# Changing a nanobody against a universal stress protein

The target is a universal stress protein from an unclassified Haladaptatus.

Target sequence: MRILVAIDSSECSFTALSYALDLYEMGGVELDVVHVTDFKTDATEALVAKAREMLADAGIDTEPEVVTNLGLDTPKASVRVGQRIVELATERGADQIVVGRHGETGMLEKIILGSTSETVVKGAEIPVTVIPA

Starting nanobody: QVQLQESGGGLVQAGGSLRLSCAASGTTLSDYATGWYRQAPGKEREFVATIFRFGFTRYADSVKGRFTISRDNAKNTVYLQMNSLKPEDTAVYYCAVLRRPRGPPDYWGQGTQVTVSS

A model of the two together, with the target as the first chain:
Amino acid sequence: MRILVAIDSSECSFTALSYALDLYEMGGVELDVVHVTDFKTDATEALVAKAREMLADAGIDTEPEVVTNLGLDTPKASVRVGQRIVELATERGADQIVVGRHGETGMLEKIILGSTSETVVKGAEIPVTVIPA
Amino acid sequence: QVQLQESGGGLVQAGGSLRLSCAASGTTLSDYATGWYRQAPGKEREFVATIFRFGFTRYADSVKGRFTISRDNAKNTVYLQMNSLKPEDTAVYYCAVLRRPRGPPDYWGQGTQVTVSS
Repeated sequence: MRILVAIDSSECSFTALSYALDLYEMGGVELDVVHVTDFKTDATEALVAKAREMLADAGIDTEPEVVTNLGLDTPKASVRVGQRIVELATERGADQIVVGRHGETGMLEKIILGSTSETVVKGAEIPVTVIPA
Repeated sequence: QVQLQESGGGLVQAGGSLRLSCAASGTTLSDYATGWYRQAPGKEREFVATIFRFGFTRYADSVKGRFTISRDNAKNTVYLQMNSLKPEDTAVYYCAVLRRPRGPPDYWGQGTQVTVSS
């Protein structure tokens, strides 16, 4: 089983990574951990470092892959990111996608499902697991 | 300072049941994997069961279907329900906290004796 985990700087996405690591530790699971963004920033370095530590604690000696150059003409960044996550899942033969319920801006009480996560759920033809904080 | 206290051990006839408890202080069990291990006289300590952070469970083949690990987050306590006990289950049972569910435990309890008579 191959699981694609998409992370950003949000607490929800790191809780999603923890959930995927539990599945990995049960056995029979391969993890692809990705951060999809239009541009790398200093925040990118911080989230990669945090995810690397979590992966190392599970005995995984790789880094999250940072995916840029989304190349889509979609106007909203969160929709562009979500579409790219779905494309990556197909390209890599993932059996499941794991994401946080909210992205970086999704801490507001009135947002039930973040725009990135909504895009993934609507676009994916494979199971999507959405993890709250 | 992490402390783990096992209880619920004792003497039981073969085919009987026991429920072990592991109460924790100095840590929150829902943040980690928690396991049960056992050591029979003259043998190495062996894995029995693990409950993962998100509630997934794993069992040794020798206990699968007979033992059930569970967690009560409100009581900060992990349980081992042991059914259909066999004399071969006689051992000291240890609770342990694991940073890596399949790695060596980081913290151990003092142990509780389970004795299963014929």

All structures and outcomes described here are computational predictions about the binding interface, not measurements.

## R100G/R102K

The first candidate changes two arginines in the binder's CDR3 loop (numbering is sequential along each chain). Arg100, which rests against target Asp57, becomes glycine, and Arg102, which touches target Glu25, becomes lysine.

Predicted binding is weaker, so the starting design remains the running best. The candidate cannot be placed reliably on the target. Losing a long, positive side chain beside an acidic surface may be costly, but either change could be responsible.

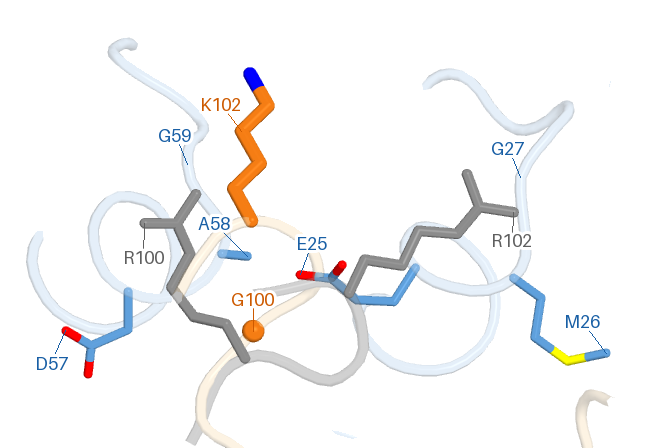
R100G/R102K is laid onto the earlier pose, with old side chains in gray, new ones in orange, and target residues including Glu25 and Asp57 in blue. Each close-up shows one of several predicted models, with close polar atoms joined by dashes; the description keeps to bonds found in a majority of the models.

## F54Q/R100H

Phe54 in CDR2 lies along a target helix, touching Thr15, Ser18, Tyr19 and Asp22, and its backbone hydrogen bonds to Asp22. It becomes glutamine, while Arg100, beside target Asp57, becomes histidine.

This candidate greatly underperforms in silico, and no dependable binding mode emerges. Flexible, polar glutamine probably covers the helix less well than a flat ring, although histidine may share the blame.

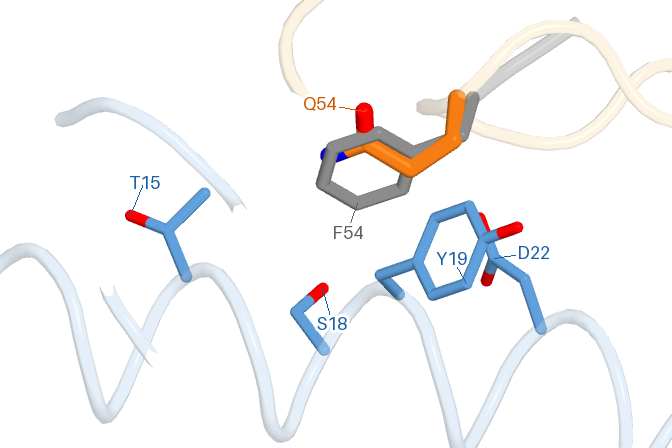
F54Q is shown with target Thr15, Ser18, Tyr19 and Asp22.

## F54T/R100N

Threonine now replaces the binder's Phe54 on that helix, and asparagine replaces Arg100 next to target Asp57.

The predicted effect is strongly negative, and the new contacts are uncertain. Both replacements are smaller and may fall short of the surfaces the original residues reach.

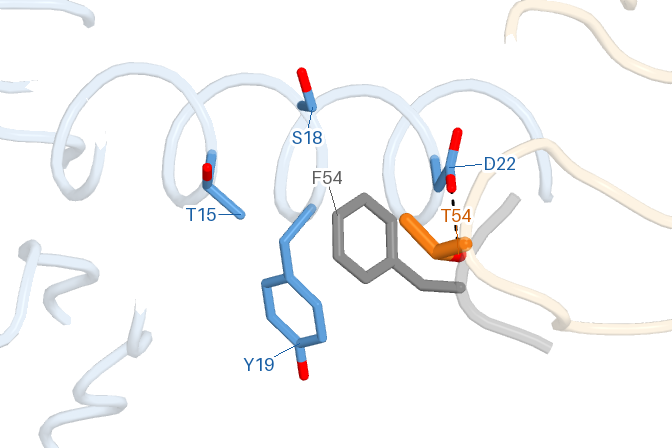
F54T appears beside target Thr15, Ser18, Tyr19 and Asp22.

## F56E/R102F

Phe56 in CDR2 sits against target Tyr19, Asp22, Leu23 and Met26. It becomes glutamate, and Arg102, on target Glu25, becomes phenylalanine.

Predicted binding is far weaker, with no settled position for the nanobody. Electrostatics offers a plausible reason: glutamate brings negative charge to a largely hydrophobic patch beside Asp22, while a positive charge disappears near Glu25.

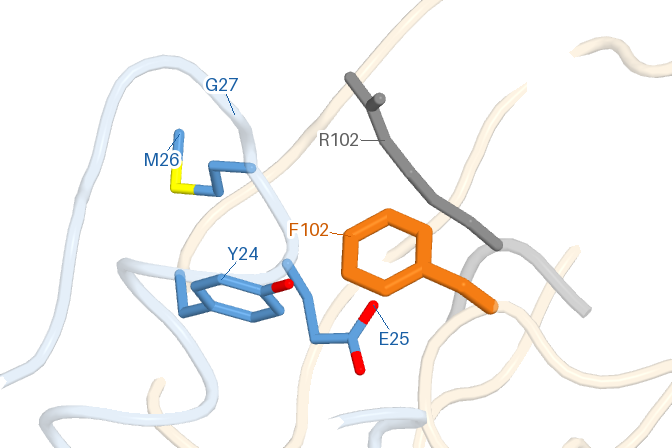
R102F is overlaid on the earlier pose near target Tyr24, Glu25 and Met26.

## R100Y/R102A

The CDR3 arginines that touch target Asp57 and Glu25 become tyrosine and alanine, respectively.

The candidate falls far behind the running best in silico and yields no trustworthy contacts. Removing both positive charges may leave the loop poorly matched to these acids, and alanine offers little surface in return.

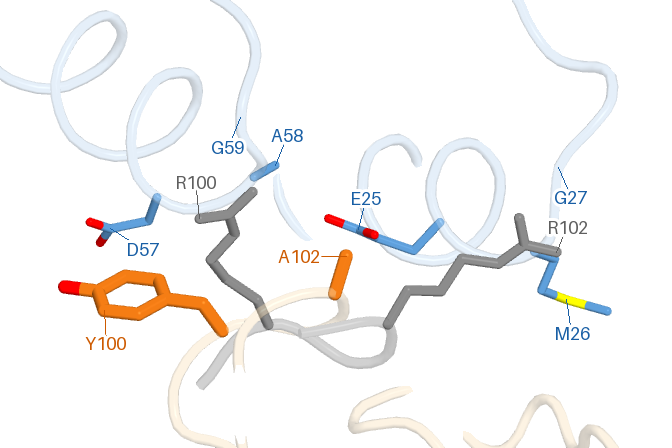
R100Y/R102A is superimposed on the earlier pose beside target Glu25, Asp57 and Ala58.

## F52I/R99K

Phe52 in CDR2, which meets target Asp22, Glu25 and Met26, becomes isoleucine. Arg99 in CDR3, which has no consistent target contact, becomes lysine.

The predicted effect is large and negative, and the binding geometry is unresolved. Isoleucine branches close to the backbone and may fit this site poorly. Alternatively, Arg99 may matter indirectly by supporting its loop.

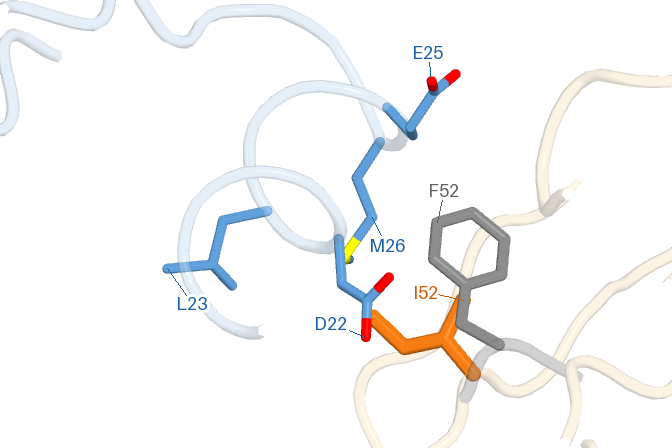
F52I is shown among target Asp22, Leu23, Glu25 and Met26.

## R53S/R102K

Arg53 in CDR2 hydrogen bonds to target Asp22 through its own backbone. It becomes serine, while Arg102, at target Glu25, becomes lysine.

Predicted binding is much weaker, and the starting design is still the running best. No reliable complex is obtained. Serine could in principle make the same backbone bond and lysine keeps the charge, so the original contacts do not readily explain the loss.

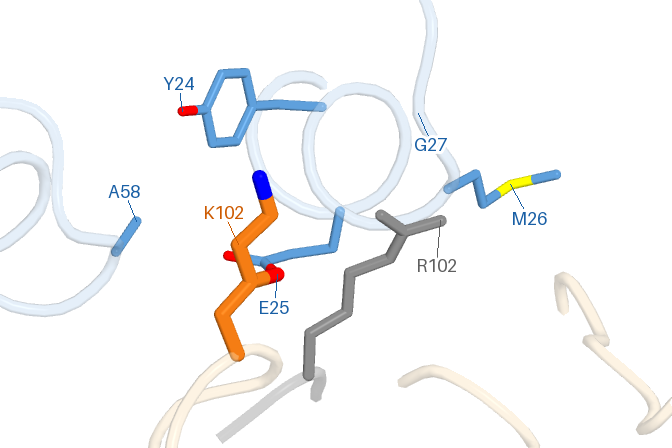
R102K appears near target Glu25, Met26 and Ala58.

## F52L/R100F

Leucine replaces the binder's Phe52, which touches target Asp22, Glu25 and Met26. Phenylalanine replaces Arg100 against target Asp57.

This candidate outperforms the starting design in silico and becomes the running best, so both changes are carried forward. Leu52 and Phe100 keep their predecessors' partners, and Arg58 in CDR2 gains a contact with target Met26.

Leucine is smaller than phenylalanine and branches farther from the backbone than isoleucine, which may let CDR2 settle more comfortably. The credit cannot be divided between the changes, but position 100 evidently need not be positively charged.

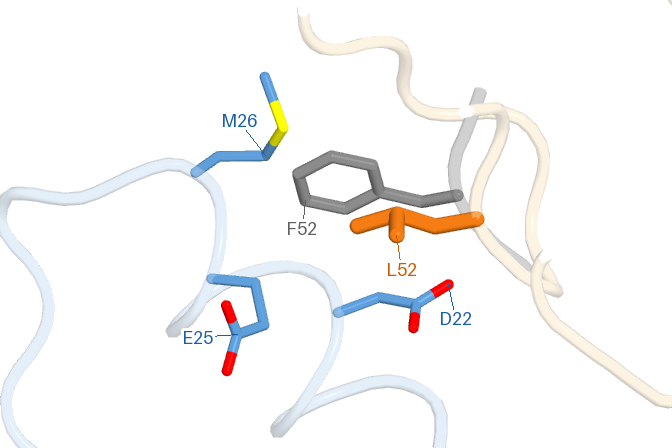
F52L is shown against target Asp22, Glu25 and Met26.

## R53K/F54I

Binder Arg53 becomes lysine and Phe54 becomes isoleucine. Both original residues bond to target Asp22 through their backbones, and the ring also covers Thr15, Ser18 and Tyr19.

Predicted binding drops sharply, and the nanobody's placement becomes uncertain. Charge and hydrophobic character are both preserved, which suggests that side-chain shape matters in this part of CDR2.

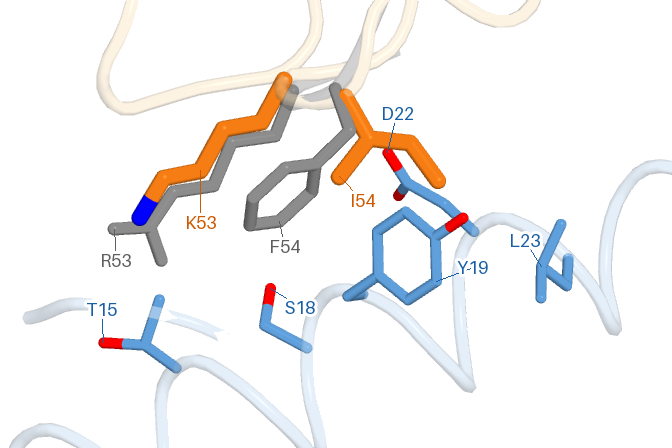
R53K/F54I is laid onto the earlier pose by target Thr15, Ser18, Tyr19 and Asp22.

## F100G/R102I

In the running best, Phe100 touches target Asp57. Binder Arg102 forms a salt bridge with target Glu25, leans on Ala58 and hydrogen bonds to that alanine's backbone. Phe100 becomes glycine and Arg102 becomes isoleucine.

The predicted effect is negative. Gly100 only grazes Asp57, while Ile102 touches Ala58 and makes a backbone-to-backbone hydrogen bond with Asp57. The new bond apparently cannot repay the loss of the ring's packing and the arginine's polar contacts.

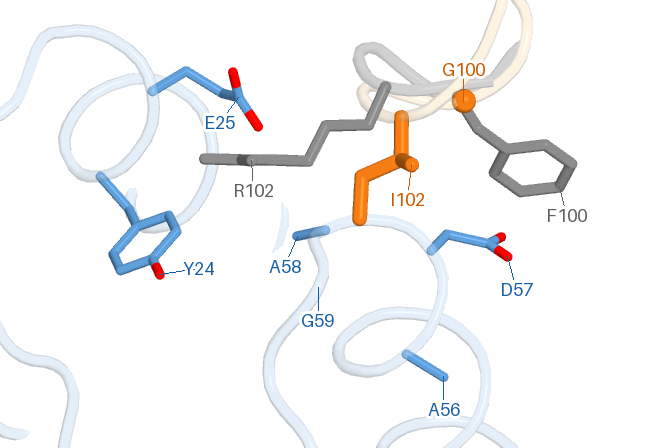
F100G/R102I is shown with target Glu25, Asp57 and Ala58.

## L52K/R53G

Binder Leu52, against target Asp22, Glu25 and Met26, becomes lysine. Its neighbor Arg53, whose backbone bonds to Asp22, becomes glycine.

The candidate underperforms by a wide margin in silico, without a credible docked arrangement. Despite the nearby acids, lysine may be costly to bury beside Met26, and glycine may loosen the backbone that holds Asp22.

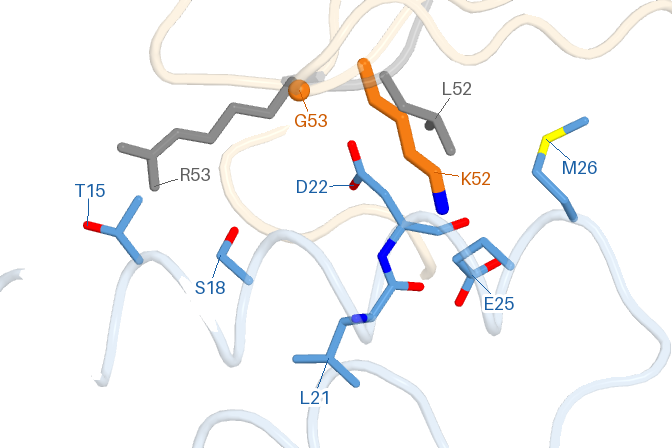
L52K/R53G is overlaid on the earlier pose near target Asp22, Glu25 and Met26.

## F100R/R102N

Phe100, on target Asp57, reverts to arginine. Arg102, which engages target Glu25 and Ala58, becomes asparagine.

Predicted binding is weaker than for the running best. Arg100 touches Asp57 and hydrogen bonds to its backbone, Asn102 hydrogen bonds to Glu25, and binder Arg53 gains a salt bridge with target Asp22. Position 102 loses its salt bridge and its hold on Ala58, however, and these losses or the missing ring may outweigh the new bonds.

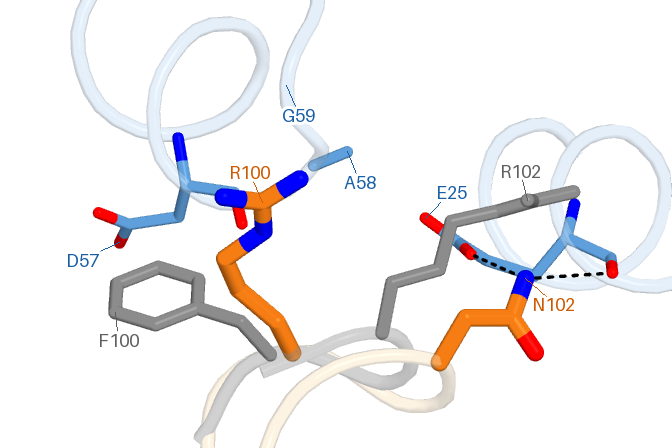
F100R/R102N is shown near target Glu25, Asp57 and Ala58, with the old binder laid onto the new pose.

## F54L/R58K

In CDR2, leucine replaces Phe54 on the target patch from Thr15 to Asp22, and lysine replaces Arg58 beside target Met26.

The predicted effect is strongly negative, leaving no dependable contacts to inspect. Leucine may lack the broad face needed near Tyr19, though the change at position 58 could also contribute.

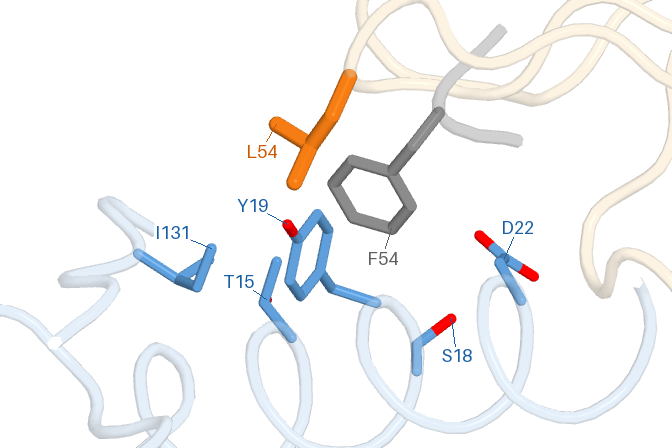
F54L appears with target Thr15, Ser18, Tyr19, Asp22 and Ile131.

## L52M/F54I

Leu52, touching target Asp22, Glu25 and Met26, becomes methionine. Phe54, along the same helix at target Ser18 and Tyr19, becomes isoleucine.

Predicted binding is far weaker, and the complex is poorly defined. Both positions stay hydrophobic, so that property alone seems insufficient.

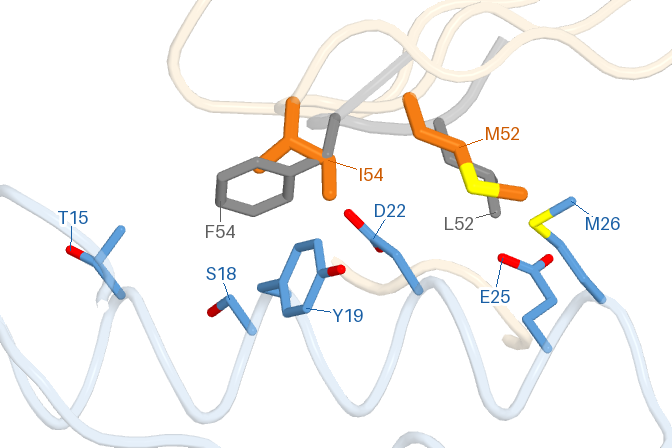
L52M/F54I is shown beside target Ser18, Tyr19, Asp22, Glu25 and Met26.

## F54I/R58K

This candidate pairs isoleucine in place of Phe54, which covers target Tyr19 and its neighbors, with lysine in place of Arg58, which touches target Met26.

It underperforms heavily in silico and finds no clear seat on the target. Glutamine, threonine, leucine and isoleucine at position 54 all accompany large losses. That pattern points to a need for the ring, although each comes with a second change.

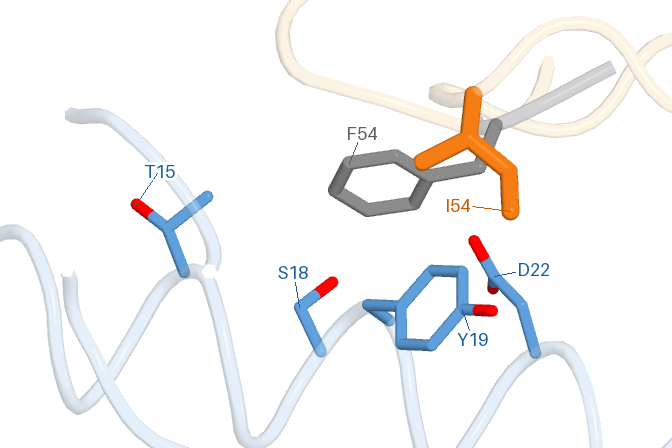
F54I is shown next to target Thr15, Ser18, Tyr19 and Asp22.

## G55Y/P101R

Gly55 in CDR2, which only brushes target Asp22, becomes tyrosine. Pro101 in CDR3, which rests on target Glu25, becomes arginine.

Predicted binding is much stronger, and both changes join the running best. Arg101 forms salt bridges with target Asp22 and Glu25 and hydrogen bonds to both the side chain and backbone of Ser18. It also lies against target Leu21, Glu25, Asp57 and Ala58, and its own backbone bonds to Asp57.

Arginine appears well suited here: its long stem can pack against nonpolar atoms while its charged tip reaches several oxygens. Unlike proline, it also has a backbone hydrogen to donate. Tyr55 makes no lasting target contact, so Arg101 is the likelier source of the gain, but neither change is tested alone.

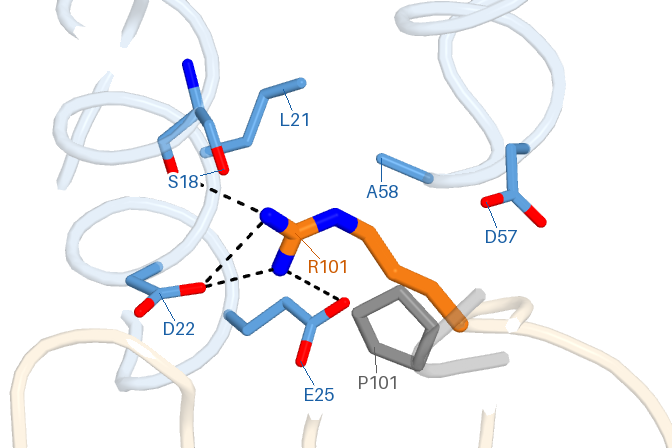
P101R is shown among target Ser18, Leu21, Asp22, Glu25, Asp57 and Ala58.

## R53Q/R101W

Binder Arg53, with its backbone bond to target Asp22, becomes glutamine. Arg101, which links target Ser18, Asp22, Glu25 and Asp57, becomes tryptophan.

The predicted effect is large and negative, so neither change is kept. The nanobody has no reliable placement. Tryptophan cannot form salt bridges and may be too bulky for the site, while losing Arg53 removes another positive charge near the acids.

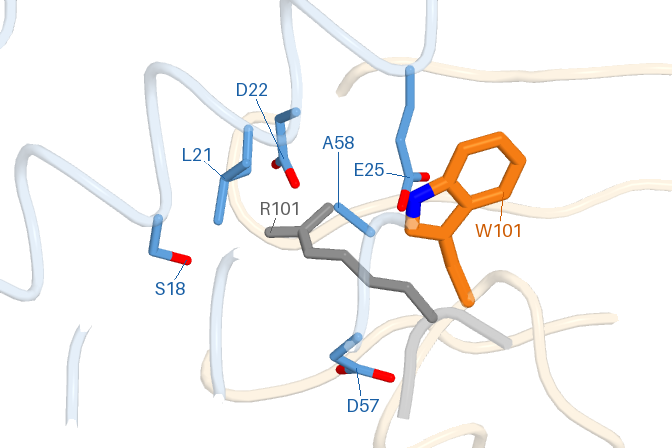
R101W is laid onto the earlier pose among target Ser18, Asp22, Glu25 and Asp57.

## F52L/G55Y/R100F/P101R

The best design overall carries these four changes. It far outperforms the starting nanobody in silico, and its interface is predicted with moderate confidence.

Final sequence: QVQLQESGGGLVQAGGSLRLSCAASGTTLSDYATGWYRQAPGKEREFVATILRFYFTRYADSVKGRFTISRDNAKNTVYLQMNSLKPEDTAVYYCAVLRFRRGPPDYWGQGTQVTVSS

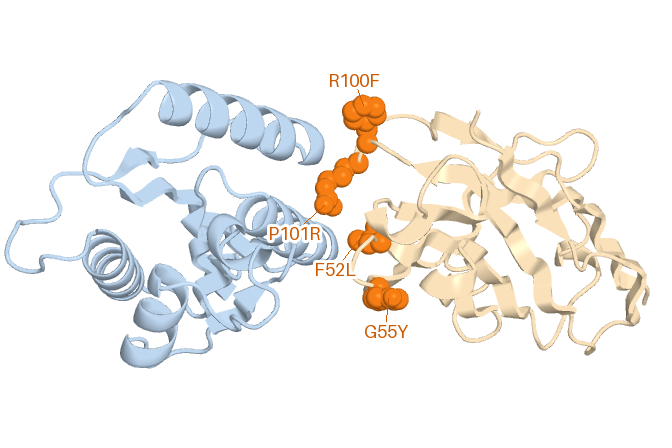
The whole final complex shows the target in pale blue and the binder in pale orange, with side chains that differ from the start as orange spheres.

The predictions favor a binder that covers the target helix from Thr15 to Met26 with hydrophobic side chains while satisfying its acids. In CDR2, this means phenylalanine at positions 54 and 56, leucine at 52, and Arg58 against target Met26. The backbones of Arg53 and Phe54 both hold target Asp22.

In CDR3, the predictions favor arginine at position 101, where it reaches target Ser18, Asp22 and Glu25 together. Phe100 rests on target Asp57, and Arg102 now lies against target Asp57 and the loop residue Gly59. Every candidate that replaces Arg53 or Arg102 has weaker predicted binding, even when the replacement is lysine.

Because all changes come in pairs, the preferences of single positions remain inferences. With that caution, the predictions argue against removing the ring at 54, placing an acid at 56, using lysine or isoleucine at 52, shrinking 100 to glycine, or exchanging the arginine at 101 for a bulky neutral ring.